Q: A loop proline on the target, a PRC-barrel domain-containing protein from Pseudohalioglobus lutimaris, sits against the light chain of an antibody Fv.

The target sequence is: MYLMKKQQPVVTSITRARFPQKRKLLGLRGRQLGDVECCGIDLRSGEVKYIELTTPGQNIRIAWCRVGIDEPSGAFRLLGDAGYN

The starting Fv is: VH: QVQLQQPGAELVKPGASVKLSCKASGYDFADYFTNWVKQRPGQGLEWIGNVLAVLRNINYNEKFKNKATLTVDTSSSTAYMQLSSLTSDDSAFYYCVREDYDSKFYWGQGTLVTVSA VL: EIVMTQAAPSVPVTPGESVSISCRSSKSLLSSSGITYLNWFLQRPGQSPQLLIYRASNRASGVPDRFSGSGSETAFTLRTSRVEAEDVGVYYCMQLASLPWTFGSGTKLELK

This is the structural model for those sequences.
């Protein structure tokens, strides 16, 4: 419990959290793009803000609004009109 | 069968630009990183950058960010690299290379760029 | 950026011998998920590079089992037993642990 002499606003922060088990991320046509081991969570609201796709040498953040669940497998899946033009 | 088709050679003048193509077939082009690698005769290999089209993810080696511009056309399954302000130091083989999440690489045959007045 | 060092610029070999090629990195290539991001490529004369070994120890599809990779964190070895004429070329190590990707300077395998 913090001391009364210091008044600081509650700062909403996104905390990186690791999933207990990694999940696949599937592309628009169902090919596995990689694994998701981590996500970003807003601790105040409990909302997931992004997932991280693990690729060699980098983790790519993908906004949660671009992600759905592939119901048969339970894997993450990209939504919408991404890069297939 | 997986293929990355590149033109064999390009002859260009100093100060000009060139746009190199890499036509992919036999796989879902937008789901893979396409990398570009430079090889000068006798000087080994340098990574230039890559693109993952489905996520609009583009990465550049800092050494090349003012030299190379990477684009893709997913409708034609073609990756492009434009090299600008060409000098003799840009004369080299340029490879396009498919990379997957599993760290496997599949190389094109390369384009020999020759910059000569 | 991670510097990749191949100390031997060439290795002379007689067909049928076993040979080892060394590669070192300036930083660990071991990821937090336990993956070692080190690839080996062979570039035969007049050809583009060909993947031999990925993730330090896995043979790529179609690569003969006489090729093997080993090593940990910063020190890596490519070994080929019973060297054949088709094994002549330049061998490169490459790290994929941190952008930008970087290559060793290459080790040329030459017939004596």
């Amino acid at each position: 419990m913090y001391l009364m002499k210091k008044q600081q606003p509650v700062v909403t922060s996104i905390t990186r959290a690791r999933f207990p088990q990694k999940r696949k991320l599937l592309g628009l046509r169902g090919r596995q793009l990689g694994d998701v081991e981590c996500c970003g969570i807003d601790l105040r609201s409990g909302e997931v803000k992004y997932i991280e796709l693990t690729t060699p040498g980098q983790n790519i953040r993908i906004a949660w609004c671009r992600v759905g669940i592939d119901e048969p497998s339970g894997a993450f899946r990209l939504l919408g009109d991404a890069g297939y033009n | 069968q997986v293929q990355l088709q590149q033109p064999g050679a390009e002859l260009v003048k100093p100060g000009a630009s060139v746009k190199l193509s890499c036509k992919a077939s036999g796989y879902d082009f937008a789901d893979y990183f396409t990398n570009w690698v430079k090889q000068r005769p006798g000087q080994g290999l340098e990574w230039i950058g890559n693109v993952l089209a489905v996520l609009r993810n583009i990465n550049y080696n800092e050494k090349f960010k003012n030299k190379a511009t990477l684009t893709v056309d997913t409708s034609s399954s073609t990756a492009y690299m434009q090299l600008s302000s060409l000098t003799s130091d840009d004369s080299a083989f340029y490879y396009c290379v498919r990379e997957d999440y599993d760290s496997k690489f599949y190389w094109g045959q390369g384009t020999l760029v020759t910059v000569s007045a | 950026e991670i510097v990749m060092t191949q100390a031997a610029p060439s290795v002379p070999v007689t067909p049928g011998e076993s040979v080892s090629i060394s590669c070192r990195s300036s930083k660990s290539l071991l990821s937090s998920s336990g993956i070692t991001y080190l690839n080996w490529f062979l570039q035969r004369p007049g050809q583009s590079p060909q993947l031999l070994i990925y993730r330090a120890s896995n043979r790529a599809s179609g690569v003969p089992d006489r090729f093997s990779g080993s090593g940990s964190e910063t020190a890596f070895t490519l070994r080929t037993s019973r060297v054949e004429a088709e094994d002549v070329g330049v061998y490169y190590c490459m790290q994929l642990a941190s952008l930008p990707w970087t290559f060793g300077s290459g080790t040329k395998l030459e017939l004596k």

How should I read its variants?

A: All structures and binding effects here are model predictions, not experimental findings. Each variant is built on and compared with the reference, the best design so far. Binder residues carry VH or VL and are numbered sequentially along each chain; unlabelled residues are the target's.

Q: VH L55, in CDR-H2, rests against I60, I62 and L78. How does VH L55R alter the interaction?

A: The predicted interaction is greatly diminished, and no reliable pose emerges. That hydrophobic patch probably cannot accommodate a charge.

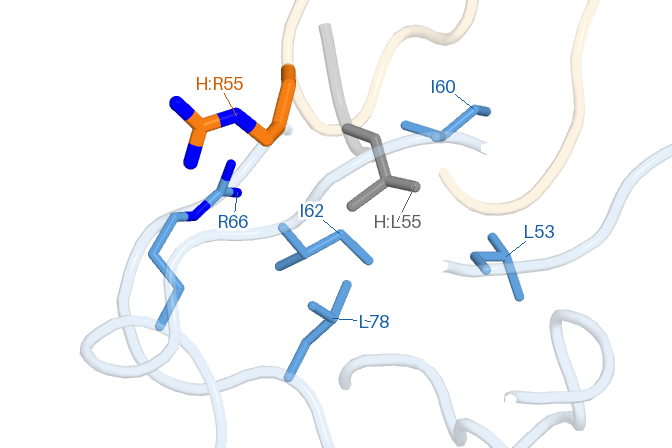
VH L55R overlaid on the reference pose near I60, I62 and L78, with the old side chain gray, the new orange and target residues blue. In every panel, a dashed line is a polar contact in that particular model; the discussion ignores those that don't recur across predictions.

Q: VH D31, in CDR-H1, touches R31 and L33, with a backbone hydrogen bond to R31. Is VH D31Y+L55I, which also replaces that leucine, worth pursuing?

A: No, it is predicted to bind far worse, with no dependable pose. Tyrosine's bulk or isoleucine's branching may fit poorly, but their effects cannot be separated.

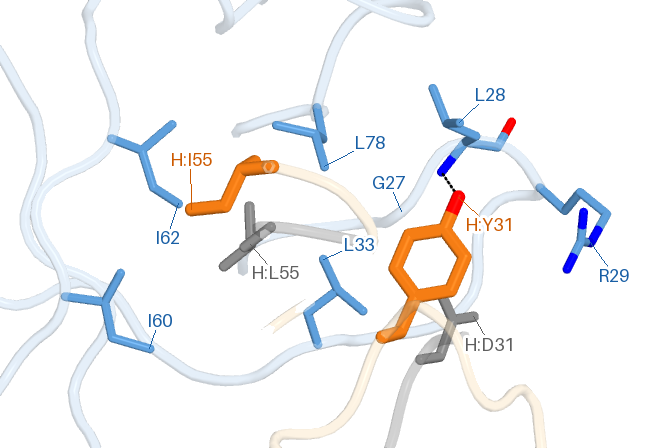
VH D31Y+L55I with R29, L33, I60, I62 and L78.

Q: In CDR-H1, VH D28 forms a salt bridge with R29, and VH Y32 hydrogen-bonds to R31. Does VH D28E+Y32T bind more poorly, as my colleague thinks?

A: No, predicted binding is comparable, and the reference stays. VH E28 trades the salt bridge for contact with R31, which VH T32 only grazes. VH D31 shifts its hydrogen bonding to the backbone of L28 and R29, perhaps compensating.

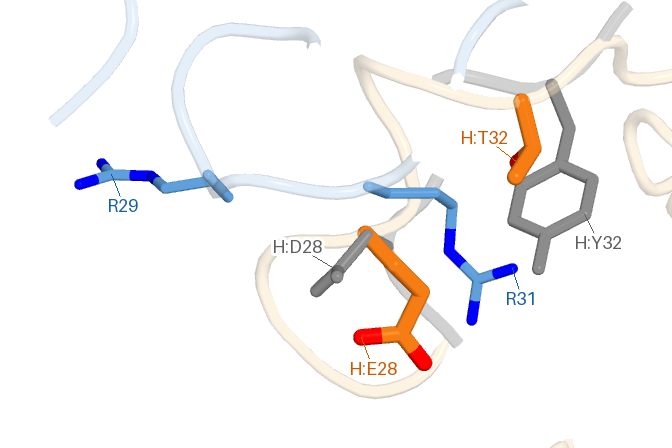
VH D28E+Y32T beside R29 and R31.

Q: VH V54, in CDR-H2, lies against L33 and L78. Is VH V54G deleterious to binding?

A: Yes, it is predicted to be, and the pose becomes uncertain. Glycine likely leaves a gap beside those leucines and loosens the loop.

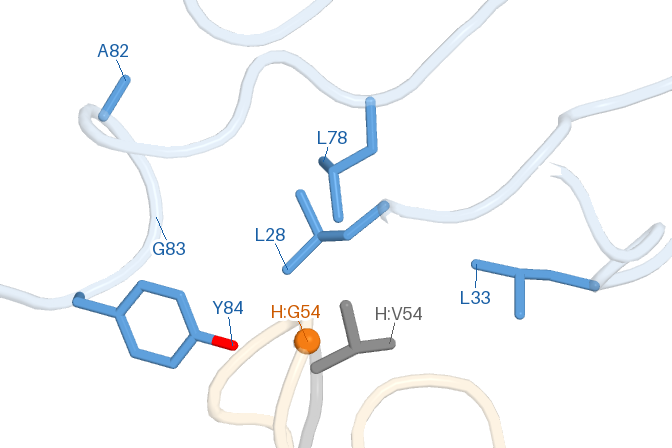
VH V54G near L28, L33 and L78.

Q: VL Y37, in CDR-L1, meets the proline, P56, while VL L99, in CDR-L3, meets Q58. What does VL Y37W+L99Y do to the interaction?

A: The modelled interaction is enhanced, making this the reference. VL W37 stays on P56, while VL Y99 covers G57 and Q58 and hydrogen-bonds to Q58. Broad rings plausibly suit this loop, though neither mutation earns the credit alone.

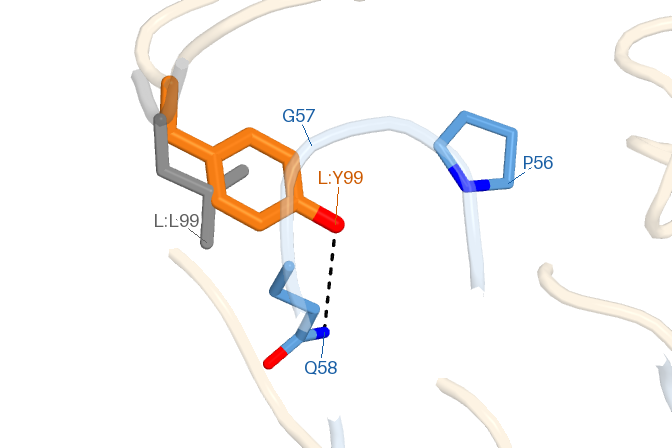
VL L99Y beside P56, G57 and Q58.

Q: VH Y101, in CDR-H3, now lies along Q32, L33 and G34 and hydrogen-bonds to Q32. Is VH Y101S worth pursuing?

A: No, computed binding is much worse, and no trustworthy pose is found. Serine keeps a hydroxyl but is probably too short to cover this stretch.

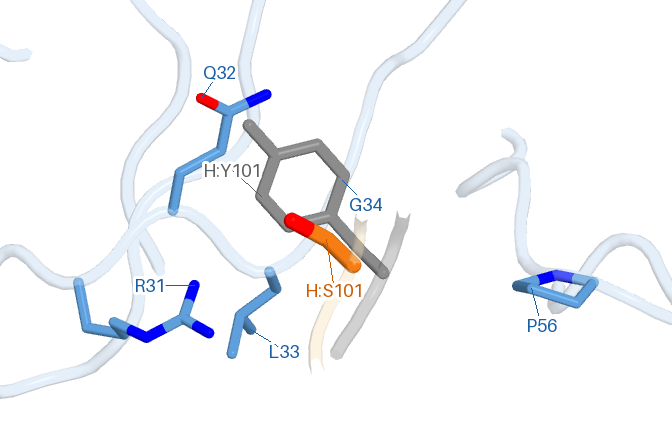
VH Y101S near Q32, L33 and G34.

Q: VH N59, in CDR-H2, only brushes Q58, the hydrogen-bond partner of VL Y99. My colleague expects weaker binding from VH N59L + VL Y99H. What is your view?

A: The prediction agrees, by a wide margin. Yet VH L59 still brushes Q58, and VL H99 still touches G57 and Q58, its hydrogen bond moving to the G57 backbone. These contacts do not explain so large a drop.

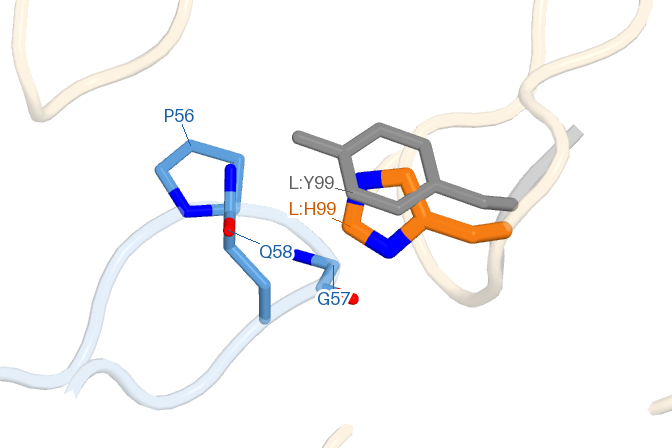
VL Y99H beside P56, G57 and Q58.

Q: Returning to the tyrosine that spans Q32 to G34, is VH Y101L deleterious?

A: Yes, severely so in the model. VH L101 reaches only Q32. VH D100 loses a salt bridge with R31 and VL L96 leaves P56, although VH N59 gains a hydrogen bond to Q58. Since serine also fares badly, the flat ring probably matters, perhaps together with its hydroxyl.

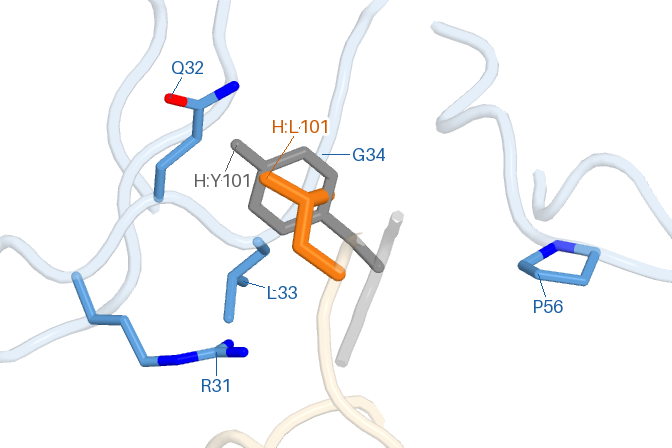
VH Y101L with R31, Q32, L33, G34 and P56.

Q: VH N57, in CDR-H2, touches I60 and, like VL Y99, hydrogen-bonds to Q58. How does VH N57Q + VL Y99M alter the interaction?

A: It leaves the predicted interaction about the same, so neither mutation is kept. VH Q57 preserves both contacts, as another amide might, while VL M99 touches only Q58. The tyrosine's hydrogen bond may be dispensable.

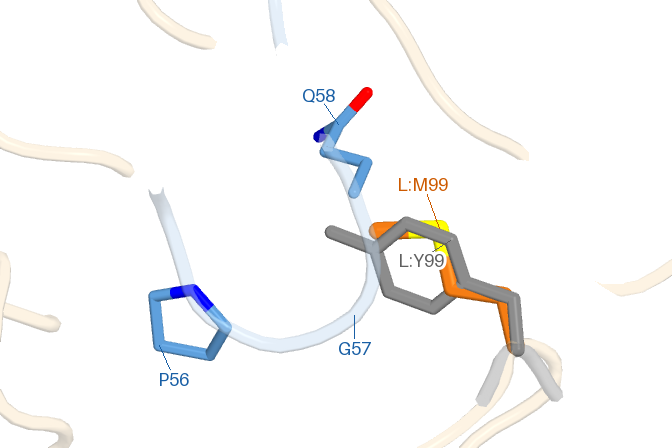
VL Y99M beside P56, G57 and Q58.

Q: VH V54 contacts L33 and L78, and VL W101, in CDR-L3, contacts P56. Is VH V54I + VL W101F worth pursuing?

A: Yes, it is predicted to bind better and becomes the reference. VH I54 keeps both leucines, and VL F101 meets P56 and G57. VH E99 now reaches P56 and VL W37 reaches T55, though the salt bridge from VH D100 to R31 goes. Isoleucine may fill its space better, or the smaller ring may let the target loop settle closer.

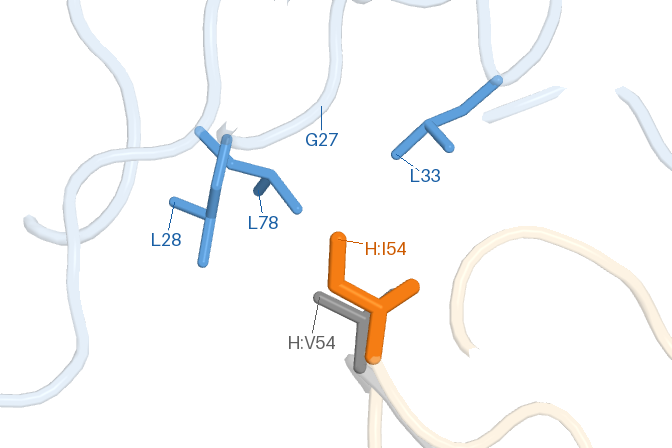
VH V54I near L28, L33 and L78.

Q: That VH E99 against P56 belongs to CDR-H3. Is my colleague justified in thinking VH E99W binds more poorly?

A: Yes, modelled binding is weaker. The tryptophan makes no lasting target contact and may be too bulky to fit beside the proline.

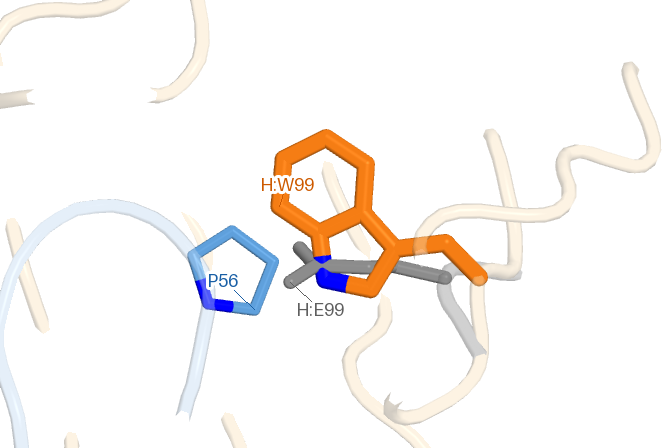
VH E99W with P56.

Q: VH S103, in CDR-H3, grazes P56, and VL Y99 lies over G57 and Q58. Is VH S103R + VL Y99R deleterious?

A: Yes, predicted binding falls. Both arginines touch P56, and VL R99 forms a backbone hydrogen bond with it. However, VH F33 leaves T55, VH E99 leaves P56, and VH Y101 loses its hydrogen bond to Q32. One or both long, charged side chains may displace their neighbours.

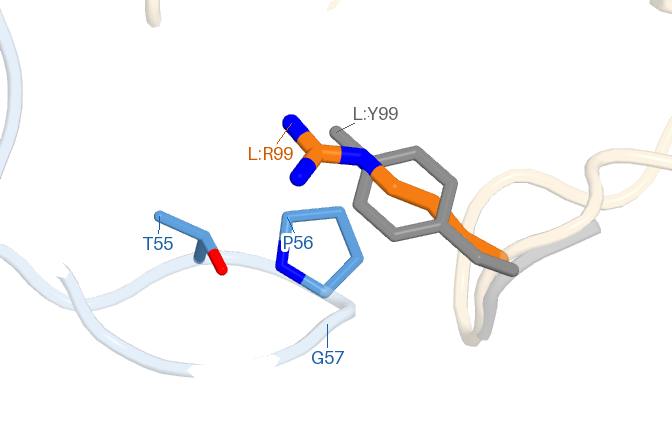
VL Y99R near T55, P56 and G57, with the reference binder overlaid on the new pose.

Q: In the reference, VH E99 still touches P56. How does VH E99S change the interaction?

A: The computed interaction is enhanced, and this becomes the reference. Serine has no persistent target contact, so contacts do not explain the gain. It may avoid the cost of burying a charge without adding tryptophan's bulk.

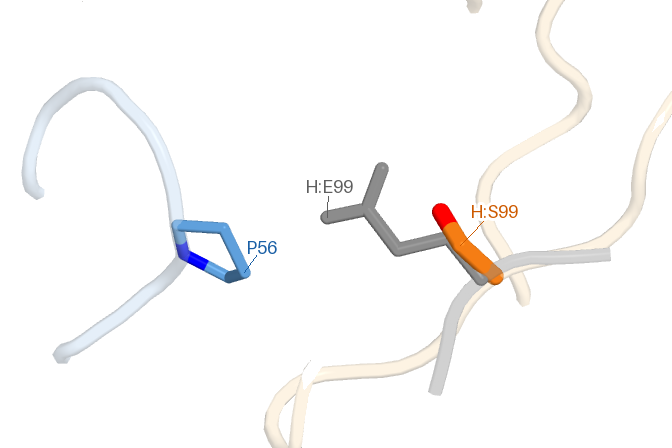
VH E99S with P56.

Q: VH L55 sits on I60, I62 and L78, with VH N57 also on I60. Is VH L55N+N57R worth pursuing?

A: No, it is expected to bind far worse. VH R57 keeps I60, but VH N55 moves to G83 and Y84, hydrogen-bonding to the Y84 backbone. VH I54 loses L33, and VH F33 loses T55. Uncovering the hydrophobic patch is the likely cause, though the arginine may contribute.

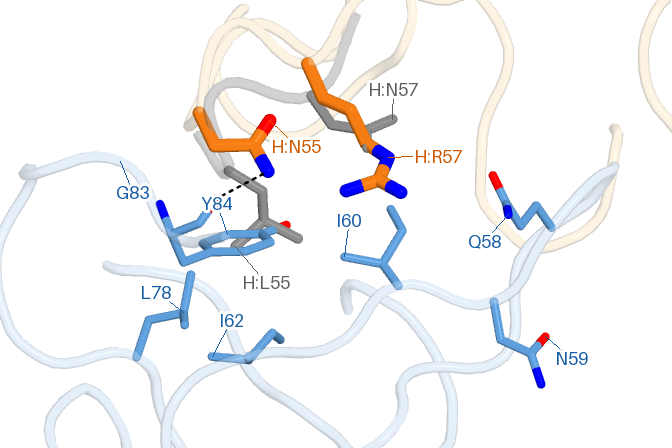
VH L55N+N57R with I60, I62, L78, G83 and Y84.

Q: VH R56, in CDR-H2, forms a salt bridge with D81 and a hydrogen bond with Y84. Does VH R56I bind more poorly, as my colleague suspects?

A: No, predicted binding is comparable, and the reference stands. Isoleucine holds no stable target contact. The arginine's polar bonds may add little because water competes for them.

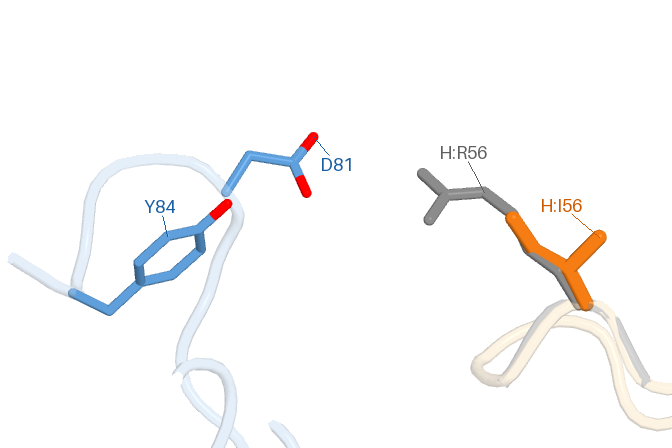
VH R56I near D81 and Y84.

Q: Which design comes out best overall?

A: The one carrying VH V54I+E99S and VL Y37W+L99Y+W101F, which is predicted to bind far better than the start, with a confidently modelled interface.

Its sequence is: VH: QVQLQQPGAELVKPGASVKLSCKASGYDFADYFTNWVKQRPGQGLEWIGNVLAILRNINYNEKFKNKATLTVDTSSSTAYMQLSSLTSDDSAFYYCVRSDYDSKFYWGQGTLVTVSA VL: EIVMTQAAPSVPVTPGESVSISCRSSKSLLSSSGITWLNWFLQRPGQSPQLLIYRASNRASGVPDRFSGSGSETAFTLRTSRVEAEDVGVYYCMQLASYPFTFGSGTKLELK

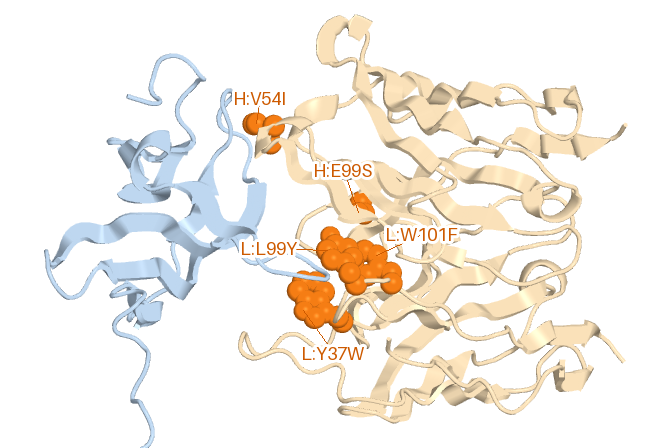
The final complex, with the target pale blue, the binder pale orange and side chains that differ from the start as orange spheres.

Q: What does this target want from a binder?

A: The predictions favor aliphatic side chains on the hydrophobic strands: VH L55 against I60, I62 and L78, and VH I54 against L33, L78 and nearby L28. They favor tyrosine at VH 101 along Q32 to G34, and small, neutral serine at VH 99. Around T55 to Q58 they favor the rings of VL W37, VL Y99 and VL F101, although each arrives in a paired mutation and methionine may also serve at VL 99. The salt bridges of VH D28 and VH R56 appear replaceable.

They argue against glycine at VH 54, charged or polar residues at VH 55, tryptophan at VH 99 and losing the ring at VH 101. Paired arginines beside P56 are also disfavored, even though they make new contacts.